# Case Study: A Nanobody Against the Heme Biosynthesis Protein HemY

The target is the heme biosynthesis protein HemY from a Tissierellia bacterium; the sequence shown may be a single domain of it.

Target sequence: MLINTTKETVDEIKKVIEEYPEEGSCVRIFLAGMGCSGPAFGLALDERGEKDLYYESEGQGFVMESSFYEEYGDFNIEYADGGYIVRPVNAPAAFNGCASCAGGCN

Starting nanobody, numbered sequentially along the chain shown: QVQLVESGGGVVQTGDSLMLSCTVSGHTFSRYDVGWFRQTPRKQREFVAAITRIGGNTIYGNSVKGRFTVSRDNAKNMVYLRMNSLKPEDTAVYFCAVSGANLIGGFYEETFEYWGQGTQVTVSS

Every structure and outcome described here was computed by a structure prediction model, and none has been tested in the laboratory.

## Three loops at the binding site

The first step combined three substitutions, Asp33→Gly/Thr52→Arg/Asn102→Pro, one in each binding loop of the nanobody. Asp33 in CDR1 and Thr52 in CDR2 had no steady contact with the target. Asn102 in CDR3 hydrogen-bonded through its side chain to the backbone of target Glu23, and its own backbone paired with that of target Leu45. The triple variant was superior by the score and became the running best. Arg52 now lay against target Val16 and Glu19, while Pro102 touched Tyr20, Glu23 and Leu45 and kept the backbone pairing with Leu45. Gly33 made only a marginal contact with Tyr20. The whole pose also shifted: binder Arg53 lost its salt bridge with Glu23, and Ile104 gained contact with target Ile13. A positive charge beside Glu19 probably helped, but this step alone cannot divide the credit among the three.

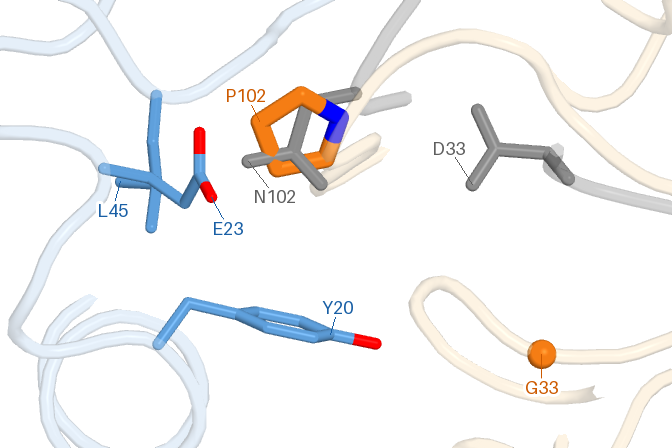
Close-up of Asn102→Pro and Asp33→Gly, with the old side chains in gray, the new ones in orange, and target residues Tyr20, Glu23 and Leu45 in blue. The close-ups each come from a single predicted structure, whose polar contacts are dashed; the text counts only contacts that most of the models share.

## Around Phe107 and Arg31

The next step was Phe107→Asp, in CDR3. In the running best, Phe107 rested against target Asn106, in a loop near the end of the target chain. Predicted affinity fell sharply, and the running best stayed in place. The model gave no reliable placement for the variant, so its new contacts cannot be read. A likely reason is the exchange of a broad aromatic surface for a small, negatively charged side chain.

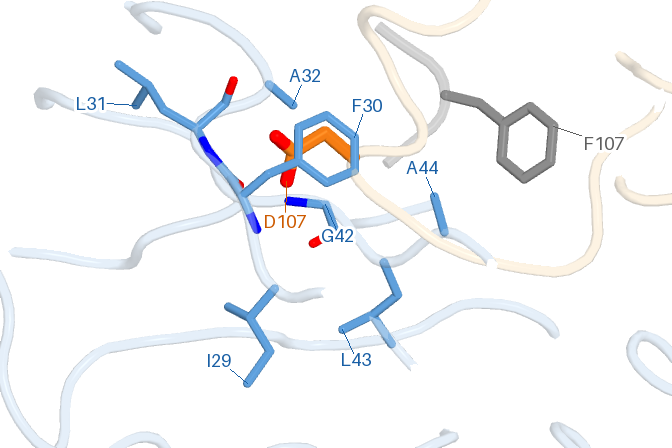
Close-up of Phe107→Asp, the variant laid onto the earlier design's pose, with target residues Ile29, Phe30, Leu31, Ala32, Gly42, Leu43 and Ala44.

The following step turned to CDR1 with Arg31→Leu. Arg31 formed a salt bridge with target Glu23 in the running best. The substitution was predicted to weaken binding, by a plain margin, and was not kept. Here too the binding pose was uncertain. Leucine carries no charge, so it could not have replaced the attraction to Glu23, which may account for the loss.

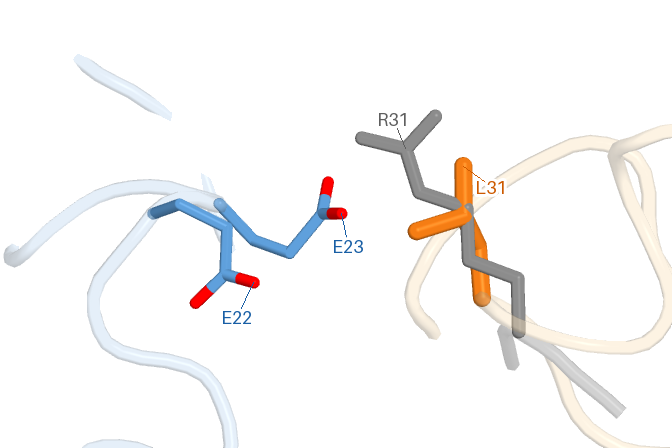
Close-up of Arg31→Leu, with target residues Glu22 and Glu23.

## The Ile104 site

Three CDR3 substitutions came together in the next step: Ile104→Asn/Gly106→Ser/Phe107→Pro. Ile104 sat among target Ile13, Val16, Val27, Leu43, Ala44, Leu45 and Tyr84, and its backbone paired with that of Leu43. Gly106 lay loosely near Ala32, Phe41, Gly42 and Asn106, and Phe107 again touched Asn106. By the score the variant was far inferior, and the running best was unchanged. No dependable pose emerged. Placing polar asparagine in such a greasy setting is a plausible contributor, but the combined result does not show which substitution did the damage.

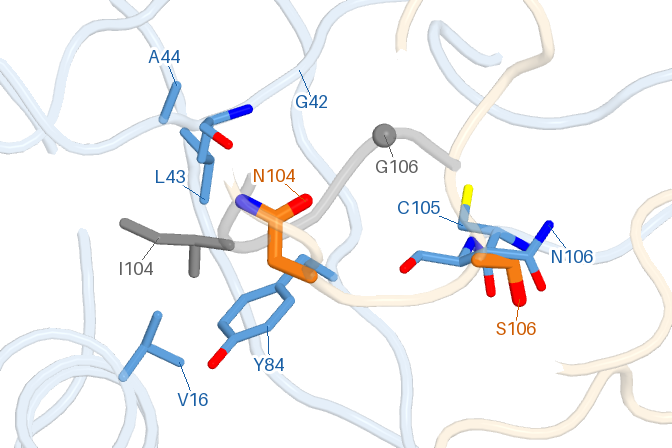
Close-up of Ile104→Asn and Gly106→Ser, the variant laid onto the earlier design's pose, with target residues Val16, Gly42, Leu43, Ala44, Tyr84, Cys105 and Asn106.

Ile104→Phe then tested the position alone, starting from the same isoleucine and its hydrophobic surroundings. Predicted affinity was much lower, and isoleucine was retained. The model could not settle the variant at the site with confidence. Phenylalanine is also hydrophobic, so greasiness alone does not appear to be enough; its larger ring may simply not fit.

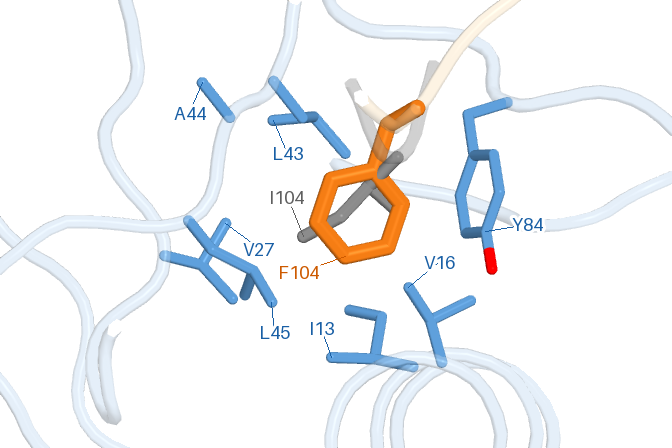
Close-up of Ile104→Phe, with target residues Ile13, Val16, Val27, Leu43, Ala44, Leu45 and Tyr84.

Ile104→Met followed, replacing the branched side chain with a longer, unbranched one in the same surroundings. This substitution, too, was predicted to weaken binding severely, and it was dropped. Its pose was again unreliable. The difference in shape is the likeliest explanation, since methionine keeps the hydrophobic character.

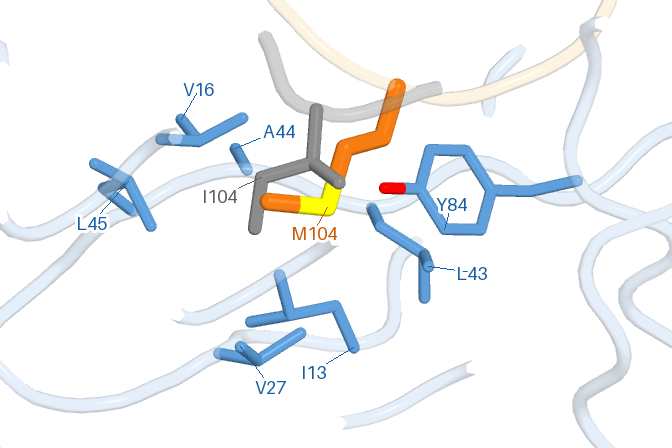
Close-up of Ile104→Met, with target residues Ile13, Val16, Val27, Leu43, Ala44, Leu45 and Tyr84.

## Position 52 and the third loop

Arg52→Thr restored the starting residue at one CDR2 position while leaving Gly33 and Pro102 in place. Arg52 had been lying against target Val16 and Glu19. The reversion was far inferior by the score, so arginine remained in the running best. The variant had no trustworthy pose to inspect. Threonine is shorter and uncharged, and probably cannot serve Glu19 as arginine does. This result isolates Arg52 as important to the improved design, though it does not apportion the rest of the first step's gain.

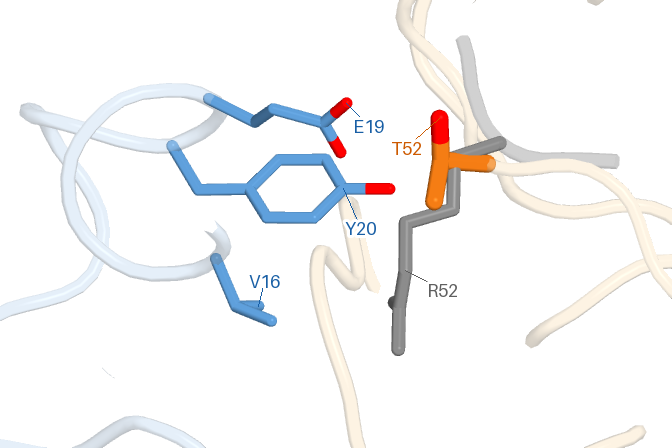
Close-up of Arg52→Thr, the variant laid onto the earlier design's pose, with target residues Val16, Glu19 and Tyr20.

Gly106→Ser came next, now without its earlier companions. Gly106 made only light contact with target Ala32, Phe41, Gly42 and Asn106. Predicted affinity dropped by a large margin, and glycine was kept. The prediction offered no firm view of the serine in place. Even a small side chain may be too much here, because glycine has none.

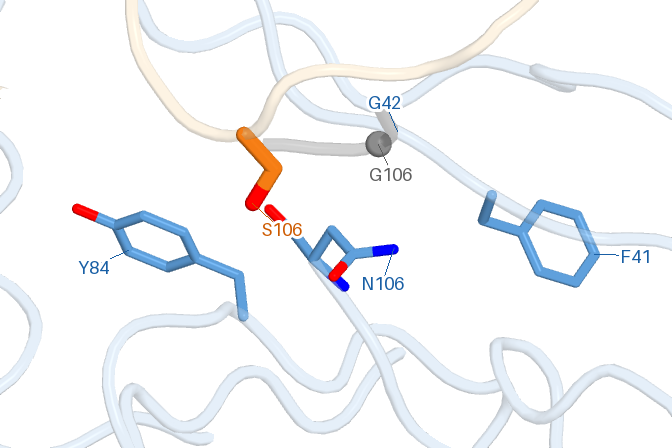
Close-up of Gly106→Ser, the variant laid onto the earlier design's pose, with target residues Phe41, Gly42, Tyr84 and Asn106.

With Leu103→Tyr, the step moved to a CDR3 leucine that rested on target Phe30. The tyrosine variant was predicted to bind far more weakly, leaving the running best as it was. Its pose could not be trusted. Tyrosine is bulkier than leucine and adds a polar hydroxyl, either of which might be poorly suited to this spot.

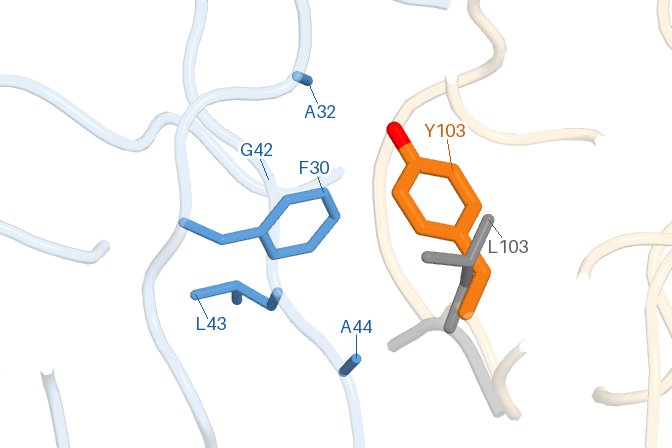
Close-up of Leu103→Tyr, with target residues Phe30, Ala32, Gly42, Leu43 and Ala44.

## The helix glutamates and the Pro102 corner

Gly55→Arg placed a long, charged side chain in CDR2, where Gly55 had made no steady contact with the target. Predicted affinity rose, and Arg55 was carried forward. It formed a salt bridge with target Glu18 and lay against both Glu18 and Glu19; its backbone also hydrogen-bonded to Glu19, as did that of neighboring Gly56. Opposite charges offer a simple reason for the gain.

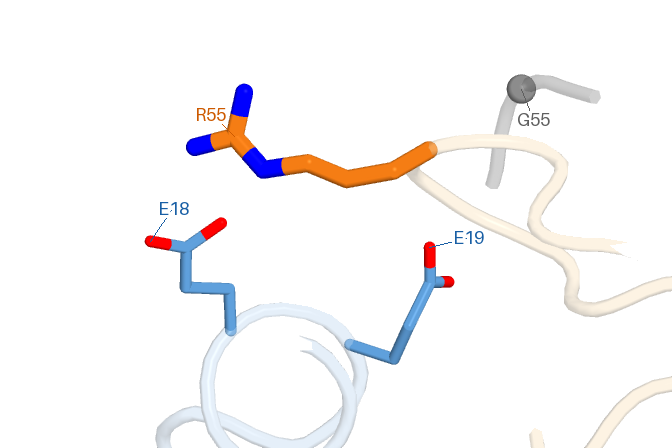
Close-up of Gly55→Arg, with target residues Glu18 and Glu19.

Pro102→His altered the CDR3 residue that touched target Tyr20, Glu23 and Leu45 and paired through its backbone with Leu45. By the score this was a heavy loss, and proline stayed. The variant's contacts could not be established. Histidine is larger and more polar than proline, which may disturb this corner, although the missing pose leaves the cause open.

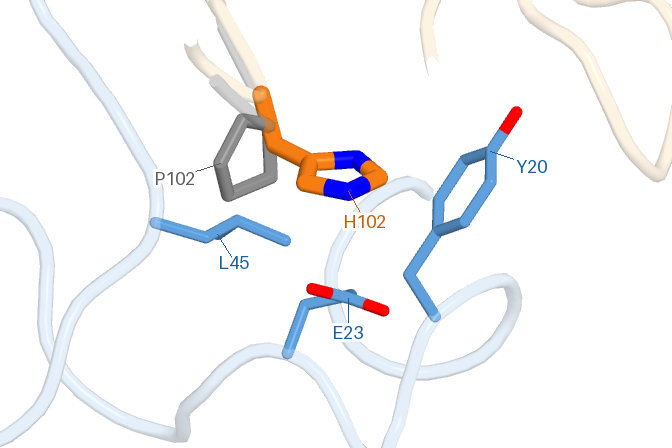
Close-up of Pro102→His, with target residues Tyr20, Glu23 and Leu45.

Leu103→Phe returned to the leucine resting on target Phe30, this time with an aromatic side chain lacking tyrosine's hydroxyl. The substitution was far inferior and was set aside. Again, no clear binding pose was obtained. Since phenylalanine is nonpolar, the hydroxyl cannot be the whole problem; the bulk of a ring is a more likely one.

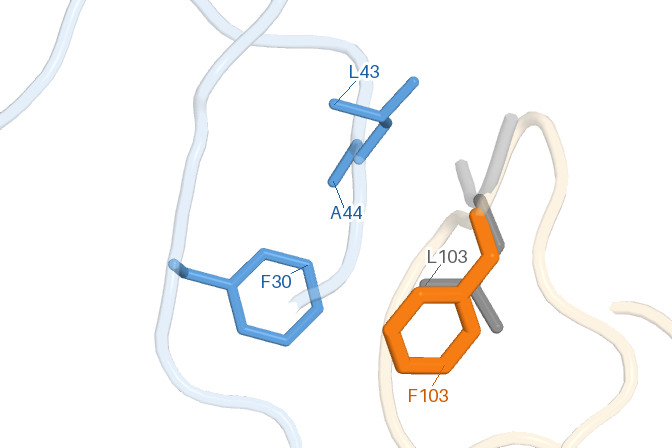
Close-up of Leu103→Phe, with target residues Phe30, Leu43 and Ala44.

## The second loop and the Leu43 strand

Ile54→Leu was a subtle change in CDR2 between two hydrophobic side chains of equal size. Ile54 touched target Glu19 and hydrogen-bonded to it through its backbone. The leucine variant was predicted to strengthen binding and became the running best. Leu54 kept both interactions and added contact with target Pro21. That extra nonpolar contact may explain the improvement.

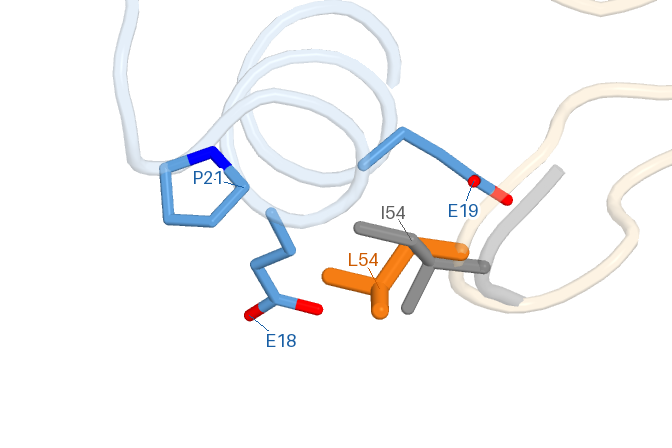
Close-up of Ile54→Leu, with target residues Glu18, Glu19 and Pro21.

Gly105→Ser modified the CDR3 residue whose backbone paired with that of target Leu43. Predicted affinity was higher, and the serine was adopted. The backbone pairing survived, while the new side chain hydrogen-bonded to the backbone of Leu43 and touched Tyr84. Arg52 also gained contact with Tyr20. A small polar side chain able to hydrogen-bond is a reasonable source of the gain.

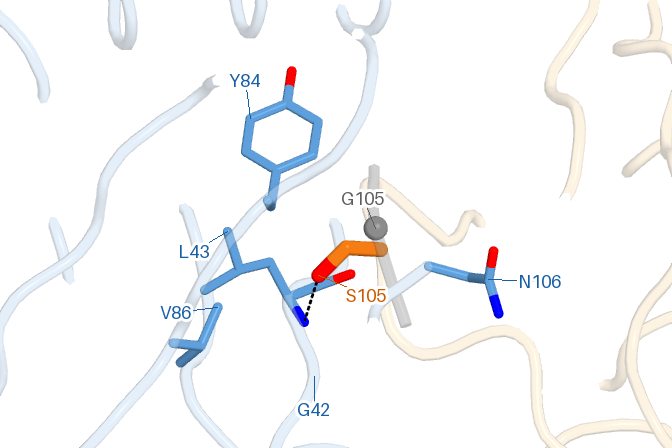
Close-up of Gly105→Ser, with target residues Gly42, Leu43, Tyr84, Val86 and Asn106.

## The hydrophobic side chains of CDR3

Ile104→Leu revisited the residue enclosed by target Ile13, Val16, Val27, Leu43, Ala44, Leu45 and Tyr84. The variant was inferior, by a plain rather than a large margin, and isoleucine was kept. Leu104 held most of these contacts and the backbone pairing with Leu43, but lost Val27. Elsewhere, Tyr32 gained a hydrogen bond to Glu23, while Ser105 lost its side-chain bond to Leu43, Gly106 its backbone pairing with Asn106, and Glu110 its contact with Gly33. Leucine matches isoleucine in size, so its different branching probably matters.

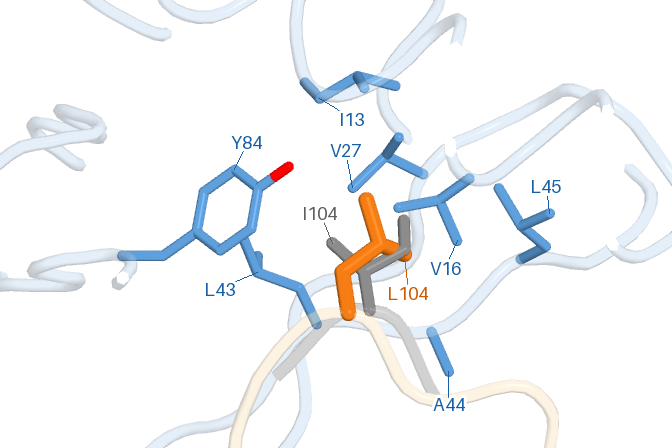
Close-up of Ile104→Leu, with target residues Ile13, Val16, Val27, Leu43, Ala44, Leu45 and Tyr84.

Leu103→Met exchanged the leucine on target Phe30 for a longer, more flexible side chain. Predicted affinity fell steeply, and leucine was retained. Yet Met103 still touched Phe30. Tyr32 gained a hydrogen bond to Glu23, and Ile59 and Tyr60 made new contacts with Asn106; only Glu110's contact with Gly33 was lost. These contacts do not explain so large a drop.

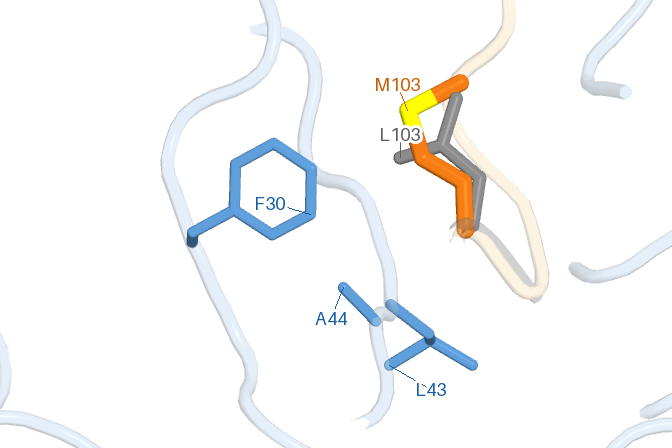
Close-up of Leu103→Met, with target residues Phe30, Leu43 and Ala44.

The overall best was therefore the design carrying Asp33→Gly/Thr52→Arg/Asn102→Pro/Gly55→Arg/Ile54→Leu/Gly105→Ser. Its predicted affinity was far higher than that of the starting nanobody, and its modelled interface was confident.

Final design: QVQLVESGGGVVQTGDSLMLSCTVSGHTFSRYGVGWFRQTPRKQREFVAAIRRLRGNTIYGNSVKGRFTVSRDNAKNMVYLRMNSLKPEDTAVYFCAVSGAPLISGFYEETFEYWGQGTQVTVSS

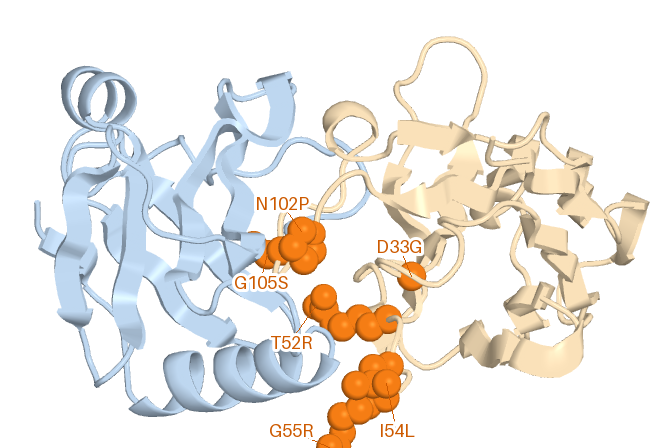
The whole final complex, with the target in pale blue, the binder in pale orange, and the side chains that differ from the start as orange spheres.

## What this target wants from a binder

The predictions favor positive charge in CDR2 facing the target's acidic helix. Arg52 lies near Glu19, and Arg55 pairs with Glu18; returning position 52 to threonine was costly. At position 54, leucine was preferred to isoleucine, with contacts to Glu19 and Pro21.

In CDR3, Ile104 fills the hydrophobic site between Ile13 and Tyr84. Asparagine fared badly there, though only in combination, and phenylalanine, methionine and leucine each lowered predicted affinity alone. The advice is to keep isoleucine, not just any greasy residue. Leu103, against Phe30, was similarly exacting: tyrosine, phenylalanine and methionine all did much worse.

Neighboring positions have different needs. Serine was favored at 105, where it can hydrogen-bond to Leu43's backbone, but disfavored at 106, where glycine is the safer choice. Proline at 102 outperformed histidine, though its advantage over the original asparagine was never isolated; nor was that of Gly33 over aspartate. An aromatic residue at 107, beside Asn106, is preferable to aspartate.

Arg31 also seems worth keeping, since leucine was worse, although its salt bridge with Glu23 is not among the final design's predicted contacts. Overall, the predictions favor arginines toward the helix glutamates and closely shaped hydrophobic side chains in CDR3, and they warn against added bulk at Gly106 and negative charge at Phe107.